The nanobody covers a surface of short helices and loops on a DUF6922 domain-containing protein from the Patescibacteria group, where aromatic side chains lie among polar and charged ones. The structures are computed, and each reported effect rests on a model's assessment of the interface, with nothing measured.

Target sequence: MNKIKEKQNFKKTFPRIPENWQGILWSCNIKKLDWEKDKNYIIHQVLMYGDLNDIALLFKIYSKKEMREVFKKKPMKIYTPQTFNFIKKIILGIRDKSLSPEKYVKTLY

Starting nanobody, numbered sequentially along the chain: QVQLQESGGGLVQPGGSLRLSCAASGFTVSDYSMGWFRQAPGKEREFVAASFKIDGELNYADSVKGRFTISTDNAKNTVYLQMNSLNSGDTAVYYCAAQRVTLRGGSYRPLMQYWGQGTQVTVSS

Co-folded model of the target and the binder:
């Protein structure tokens, strides 16, 4: 079995980042992003700026375990308080109260 | 201190034009990806336009393509949004955003995002 073809088939549904995600991944050209190398950026931006359909697509690419690990270990300070709580509690099911909002929540002023 | 200050909003008739300004302090706009977003009452904030730091390319939401233009004046450390052919769907608070993005080992590494306080644009018939 050809390992290169297995990797391509495993990623065939989404071999490239969807074109309609350019507004979600707005600070980078999506044609130059890689699902594996840039997963921290992709996960956080889609969790904050994507709709529920975009988030559902994200779960087709990354496991819930991977998304929890990125969220916990590689915080990004881009969230509103409401979205932070929604993503943490509802989307990712993280019940650990030790996660500090200060590493995630952006104050607009 | 990093600050983004939007200005240039106001009341405009349908079909009219308006130019928004975003003056940046505490960083150099040419080192950042710069973007414009908007939020109408009761709606989520939506992407409008961006200038990518890494490759210098521009991007626009489909709803504004051909009508809006993002640009920068590095001497004034200011980002603009030229809005033409305005319609009632363009009524919103417009926000300027900045995000520093670097490449590290071929991987994009986003850093802190900064947001302005917004400027109101109202298109009334």
């Amino acid at each position: 079995m050809n390992k290169i073809k297995e990797k391509q088939n495993f990623k065939k549904t989404f071999p490239r980042i969807p074109e309609n995600w350019q507004g979600i991944l707005w600070s980078c050209n999506i044609k130059k992003l890689d699902w594996e190398k840039d997963k921290n950026y992709i996960i956080h931006q889609v969790l904050m700026y994507g709709d529920l359909n975009d988030i559902a697509l994200l779960f087709k690419i990354y496991s819930k375990k991977e998304m929890r690990e990125v969220f916990k270990k590689k915080p990004m300070k881009i969230y509103t308080p409401q979205t932070f709580n929604f993503i943490k509690k509802i989307i990712l099911g993280i019940r650990d109260k030790s996660l500090s909002p200060e590493k995630y929540v952006k104050t607009l002023y | 201190q990093v600050q983004l200050q939007e200005s240039g909003g106001g009341l405009v008739q349908p079909g009219g034009s308006l130019r928004l300004s975003c003056a940046a302090s505490g960083f150099t706009v040419s080192d950042y990806s710069m973007g414009w977003f908007r939020q109408a009452p009761g709606k989520e904030r939506e992407f409008v336009a961006a200038s990518f730091k890494i490759d210098g390319e521009l991007n626009y939401a489909d709803s504004v393509k051909g009508r809006f233009t993002i640009s920068t004046d590095n001497a004034k450390n200011t980002v603009y949004l030229q809005m033409n052919s305005l319609n009632s769907g363009d009524t919103a608070v417009y926000y300027c955003a900045a995000q520093r993005v670097t490449l590290r080992g071929g991987s994009y590494r986003p850093l802190m995002q900064y947001w302005g306080q917004g400027t109101q644009v109202t298109v009334s018939s």

The binder's CDR1 and CDR2 meet the target's Trp26–Asn29 loop. CDR3 reaches from that loop to target Asp38, Tyr41 and Ile78, while the framework touches target Trp26, Tyr49 and Tyr109.

## Variant 1

The CDR1 mutation p.Gly35Val is predicted to strengthen binding. Glycine only grazes target Trp26, whereas valine packs against it, plausibly filling space beside the indole as binder Phe47 loses that contact. This becomes the running best.

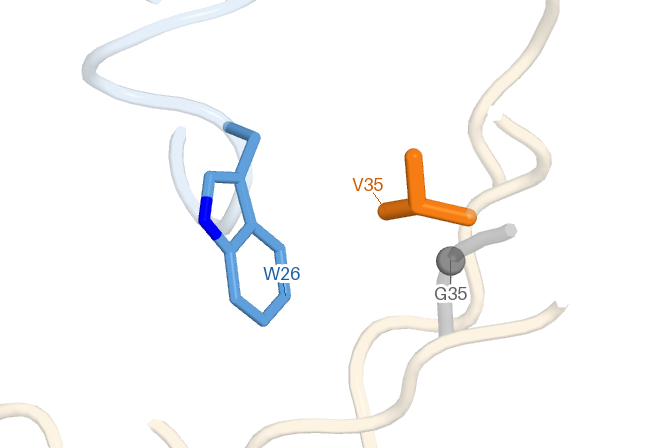
p.Gly35Val beside target Trp26, with the old side chain gray, the new one orange and target residues blue. Throughout, dashed lines are the polar contacts of just the one model drawn; the text goes by what most predictions agree on, which may be fewer bonds.

## Variant 2

In CDR3, p.Pro110Gly is expected to reduce affinity sharply. Proline rests against target Tyr41 and Met76, and the variant has no reliable placement. Glycine may cost both packing and loop rigidity.

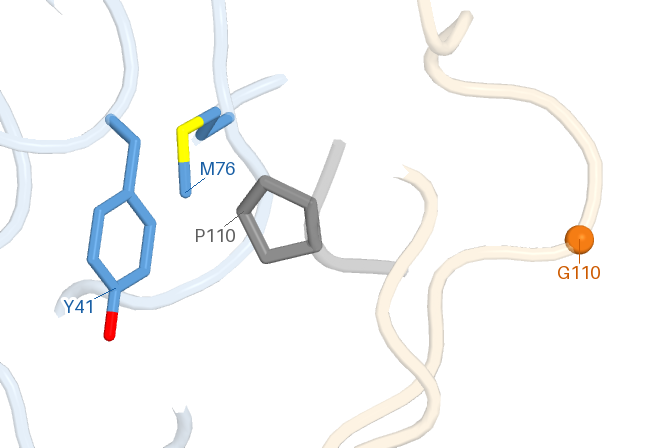
p.Pro110Gly overlaid on the earlier pose, near target Tyr41 and Met76.

## Variant 3

With p.Ala98Phe + p.Pro110Leu + p.Tyr114Phe, all in CDR3, predicted binding is much weaker. Previously, Ala98 brushes target Trp26, Pro110 packs against target Tyr41 and Met76, and Tyr114 has no stable contact. The new complex is too uncertain to assign blame.

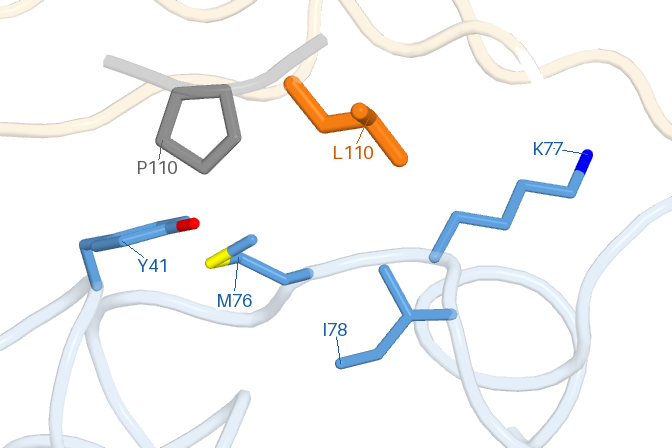
p.Pro110Leu near target Tyr41, Met76, Lys77 and Ile78.

## Variant 4

The CDR1 mutation p.Ser33Thr is predicted to be tolerated. Threonine still packs against target Ser27 but loses serine's hydrogen bond to its backbone, and binder Val101 leaves target Cys28. That bond appears dispensable here. The running best keeps serine.

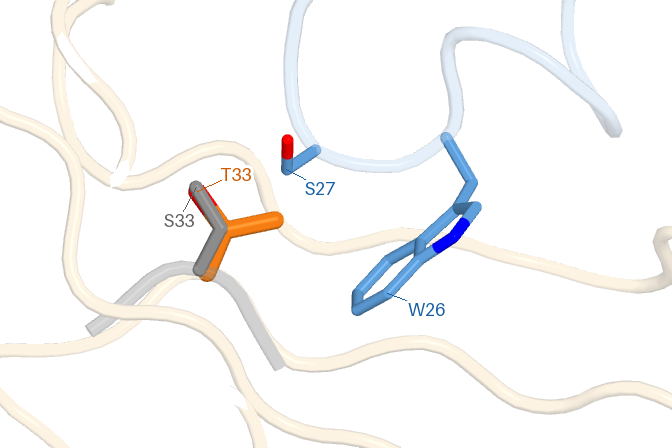
p.Ser33Thr beside target Trp26 and Ser27.

## Variant 5

The CDR3 pair p.Pro110Leu + p.Tyr114Phe is expected to reduce affinity greatly. Proline's fit against target Tyr41 and Met76 again gives way to an unresolved pose. Variant 3's loss therefore does not require Phe98, though the other two mutations remain unseparated.

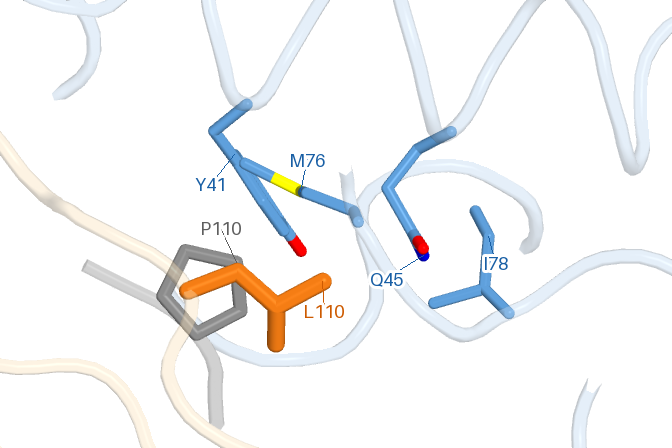
p.Pro110Leu near target Tyr41, Gln45, Met76 and Ile78.

## Variant 6

In CDR2, p.Asn59Lys is predicted to be highly damaging. Asparagine lightly touches target Gln22 and Asn29, and lysine yields no dependable complex. A longer, positive side chain may sit poorly near target Lys31, but the contacts do not establish this.

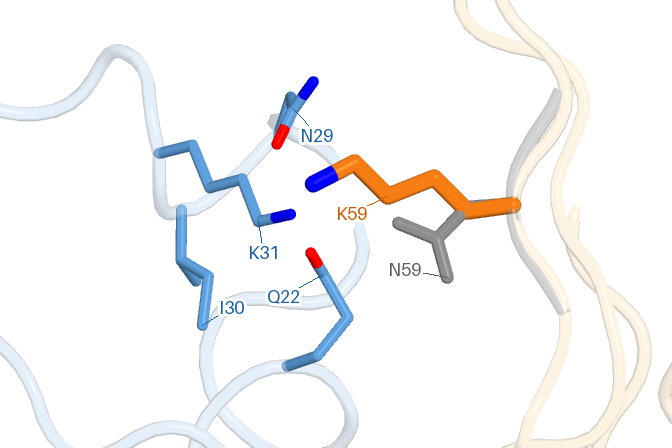
p.Asn59Lys overlaid on the earlier pose, near target Gln22, Asn29, Ile30 and Lys31.

## Variant 7

With p.Glu57Pro + p.Ser107Arg, predicted binding is essentially unchanged. In CDR2, proline gives up glutamate's hydrogen bond to target Asn29 and salt bridge to target Lys32. Binder Asp55 also loses its bridge but gains a backbone bond to Asn29. In CDR3, arginine packs against target Lys37 instead of bonding to its backbone. These polar links seem replaceable, and the running best stands.

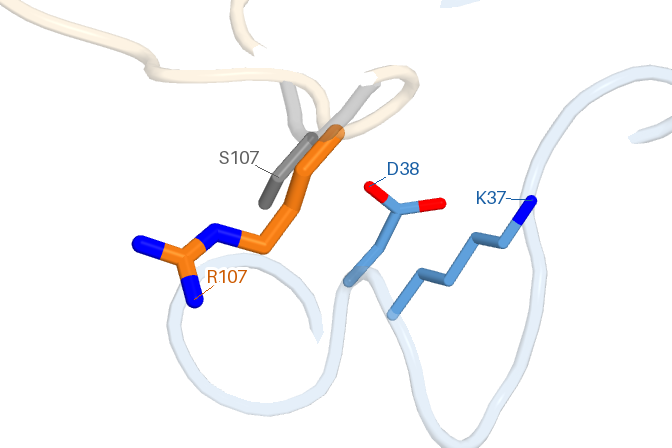
p.Ser107Arg near target Lys37 and Asp38.

## Variant 8

The variant p.Phe52Leu + p.Gln99Leu is expected to be a far weaker binder. CDR2's Phe52 lies along target Ser27–Asn29, while CDR3's Gln99 packs against target Trp26 and hydrogen-bonds to Ser27. No credible pose remains. Leucine cannot supply that bond, though either mutation could be responsible.

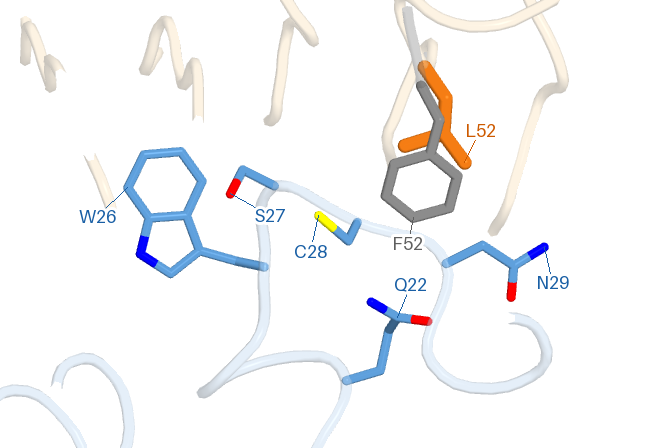
p.Phe52Leu overlaid on the earlier pose, near target Gln22 and Trp26–Asn29.

## Variant 9

In CDR3, p.Leu111Gly + p.Tyr114Phe is expected to enhance affinity greatly. Position 111 has no lasting target contact before or after, and Phe114 gains only a glancing one with target Tyr109. Contacts do not explain the gain, although glycine might let the loop settle differently. Both mutations enter the running best.

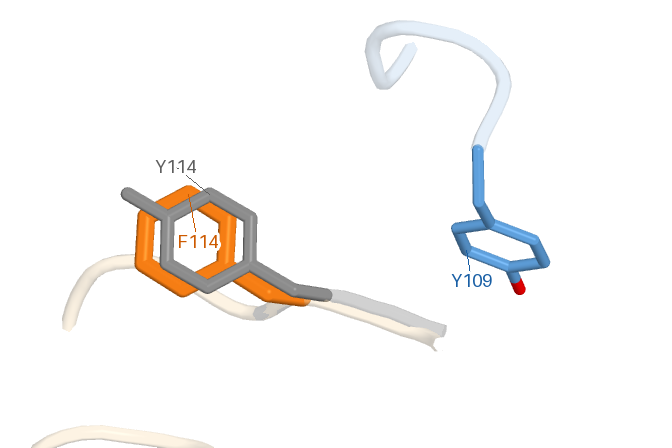
p.Tyr114Phe near target Tyr109.

## Variant 10

The combination p.Phe52Ile + p.Ala98Phe + p.Pro110Leu is predicted to be highly advantageous. In CDR2, isoleucine preserves packing along target Ser27–Asn29. In CDR3, Phe98 still only skims target Trp26, and Leu110 keeps target Tyr41 but not Met76.

The framework gains contacts: binder Leu4 meets target Tyr109, Phe37 meets target Tyr49, and Arg45 bonds to the backbone of target Met48. CDR3 loses hydrogen bonds to target Lys37 and Asp38, suggesting a shift in seating. All three mutations are carried forward. Two also appear in variant 3, so their effect seems to depend on the surrounding sequence.

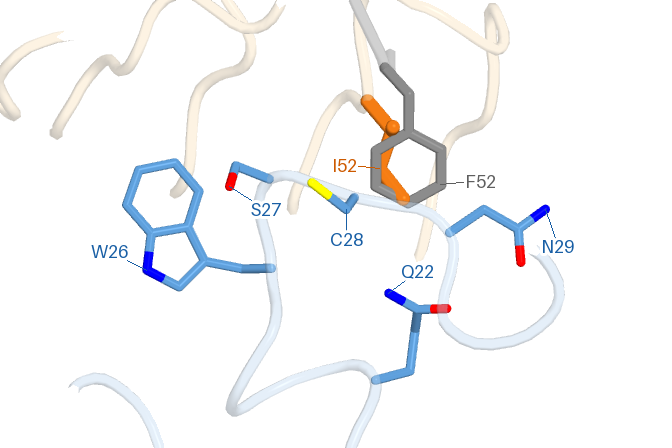
p.Phe52Ile beside target Gln22 and Trp26–Asn29.

## Variant 11

With p.Val35Pro + p.Gly106Pro + p.Leu110Thr, predicted binding is far weaker. Val35 and Leu110 normally pack against target Trp26 and Tyr41, while CDR3's Gly106 grazes target Lys37. The variant cannot be placed reliably, perhaps because the prolines distort the backbone.

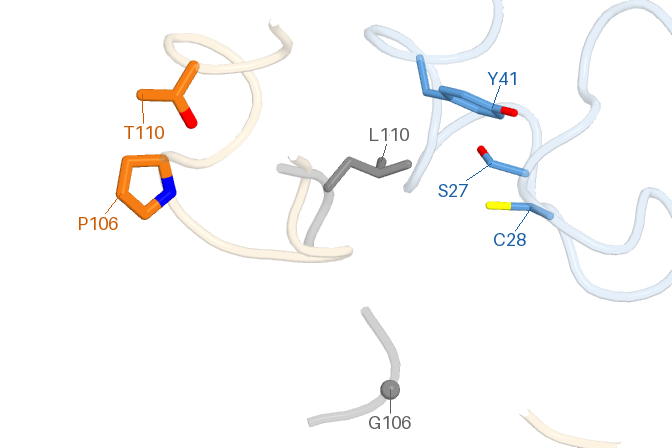
p.Leu110Thr and p.Gly106Pro overlaid on the earlier pose, near target Ser27, Cys28 and Tyr41.

## Variant 12

The set p.Val35Gly + p.Glu57Asp + p.Leu110Pro is predicted to weaken binding greatly. Asp57 retains the bond to target Asn29 and Pro110 still meets target Tyr41, but Gly35 scarcely reaches target Trp26. Binder Phe37 leaves target Tyr49, and binder Arg45 loses target Met48 and approaches the like-charged target Lys106. Losing valine plausibly contributes, given variant 1.

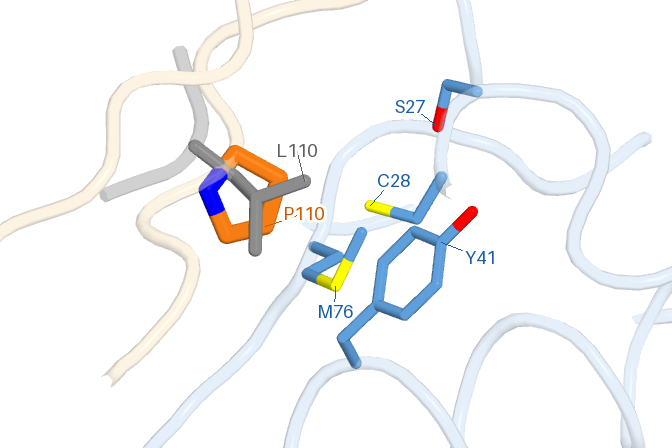
p.Leu110Pro near target Ser27, Cys28, Tyr41 and Met76.

## Variant 13

Together, p.Ser33Glu + p.Glu57Gly + p.Phe98Tyr are expected to reduce affinity severely. They replace residues that bond to target Ser27, bond to target Asn29 and brush target Trp26, respectively, and leave the pose uncertain. Glutamate may crowd Ser27, but its effect is not isolated.

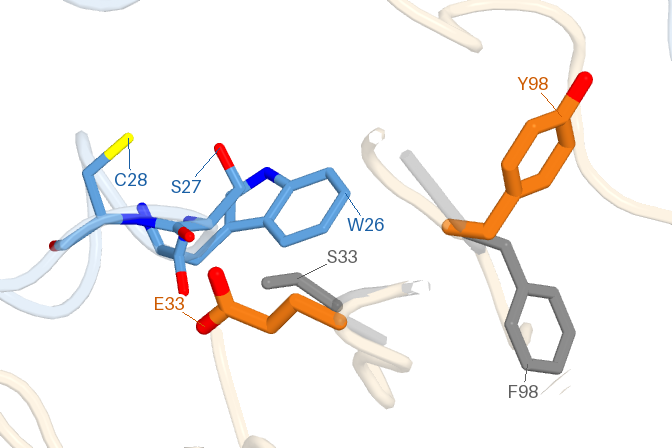
p.Ser33Glu and p.Phe98Tyr overlaid on the earlier pose, near target Trp26, Ser27 and Cys28.

## Variant 14

The variant p.Ile52Val + p.Tyr108Trp + p.Leu110Met is expected to be a weaker binder. In CDR3, Trp108 keeps target Lys32 and Leu33 and adds hydrogen bonds involving target Lys32 and Asp38. Both it and Met110 reach target Cys28. The shorter Val52, however, loses target Ser27 and Asn29, which may outweigh those additions.

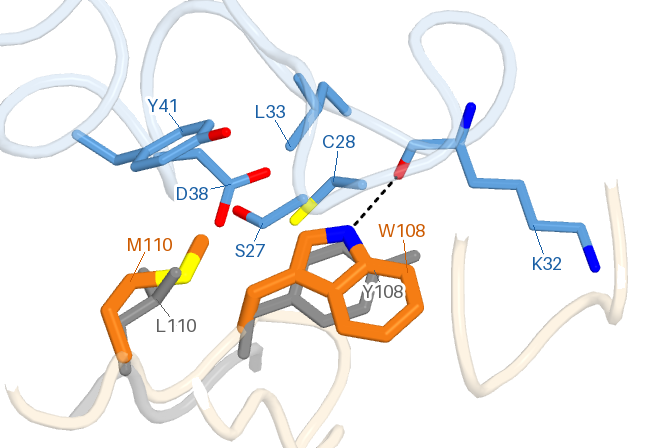
p.Tyr108Trp and p.Leu110Met near target Ser27, Cys28, Lys32, Leu33, Asp38 and Tyr41.

## Variant 15

The CDR3 mutation p.Leu110Gln is predicted to be neutral. Glutamine keeps target Tyr41 and adds Cys28, while binder Arg45 slips off target Tyr49. A polar side chain of similar size apparently serves equally well. Leucine stays in the running best.

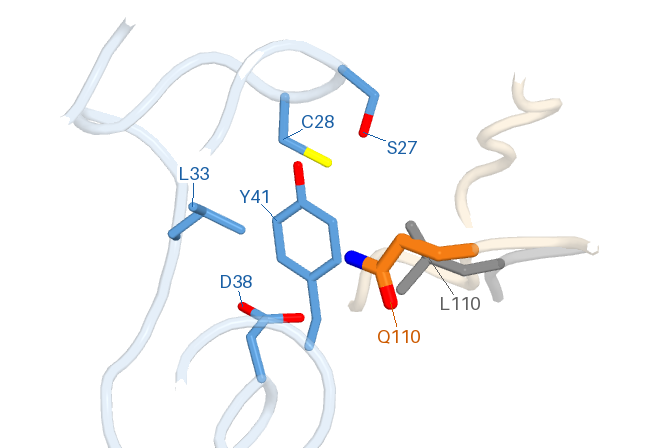
p.Leu110Gln near target Ser27, Cys28, Leu33, Asp38 and Tyr41.

## Variant 16

For p.Ser33Asp + p.Tyr108Phe, predicted binding is much weaker. Ser33 bonds to the backbone of target Ser27, and Tyr108 packs against target Lys32 and Leu33. The new contacts are indeterminate. As in variant 13, an acid facing a backbone is suspect, though losing tyrosine's hydroxyl could also matter.

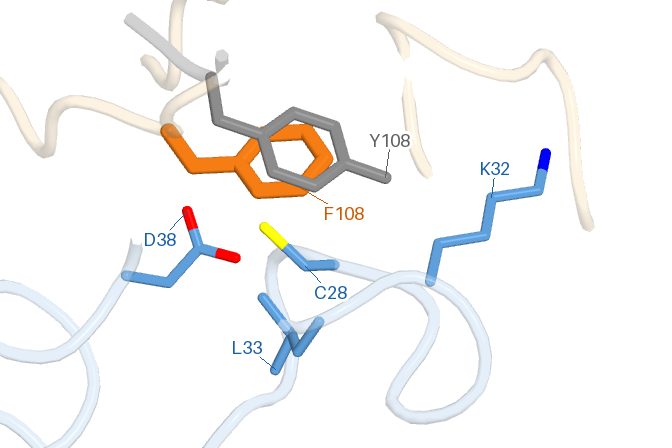
p.Tyr108Phe near target Cys28, Lys32, Leu33 and Asp38.

## Variant 17

In CDR3, p.Val101Pro is predicted to be severely damaging. Valine packs against target Ser27 and Cys28, and proline gives no trustworthy pose. Its ring restricts the backbone and removes an amide hydrogen, which may misshape the loop.

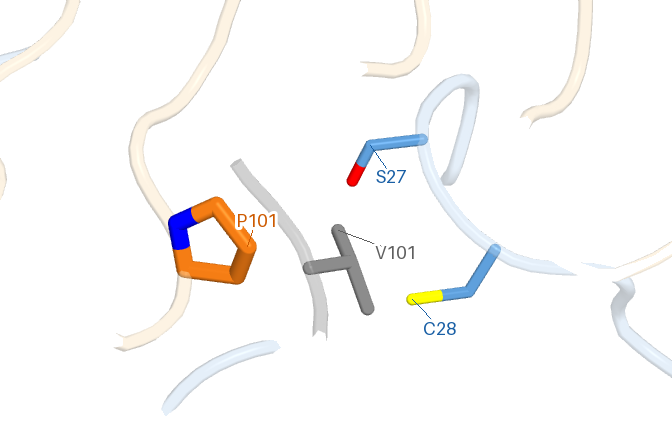
p.Val101Pro overlaid on the earlier pose, near target Ser27 and Cys28.

## What the predictions favor

The best design is variant 10, carrying p.Gly35Val + p.Phe52Ile + p.Ala98Phe + p.Pro110Leu + p.Leu111Gly + p.Tyr114Phe. Its interface is modelled confidently, and its predicted binding is far stronger than that of the starting nanobody.

Final sequence: QVQLQESGGGLVQPGGSLRLSCAASGFTVSDYSMVWFRQAPGKEREFVAASIKIDGELNYADSVKGRFTISTDNAKNTVYLQMNSLNSGDTAVYYCAFQRVTLRGGSYRLGMQFWGQGTQVTVSS

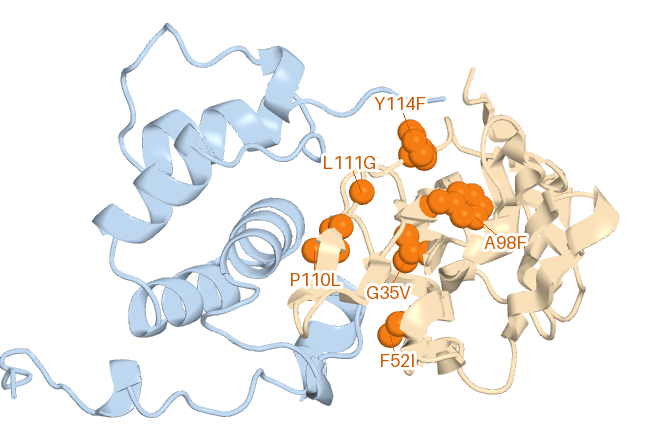
The final complex, with the target pale blue, the binder pale orange and side chains that differ from the start as orange spheres.

The predictions favor close packing around the target's Trp26–Asn29 loop. Binder Val35, the only individually demonstrated gain, joins Phe37, Ala97, Gln99 and Gln113 around Trp26. Along the rest of the loop, the preferred residues are a small hydroxyl-bearing one at 33, a hydrophobe as large as isoleucine at 52, and valine at 101.

In CDR3, binder Tyr108 covers target Lys32 and Leu33, and either leucine or glutamine at 110 suits target Tyr41. Gly111 with Phe114 is favored as a pair, and Phe98 as part of its trio. Framework contacts with target Met48, Tyr49 and Tyr109 accompany the best predictions, whereas salt bridges to target Lys32 appear less important.

The predictions argue against glycine at binder position 35 or 110, lysine at 59 and proline at 101. Acids at 33, valine at 52, leucine at 99 and prolines at 35 or 106 also warrant caution, although they appear only alongside other mutations.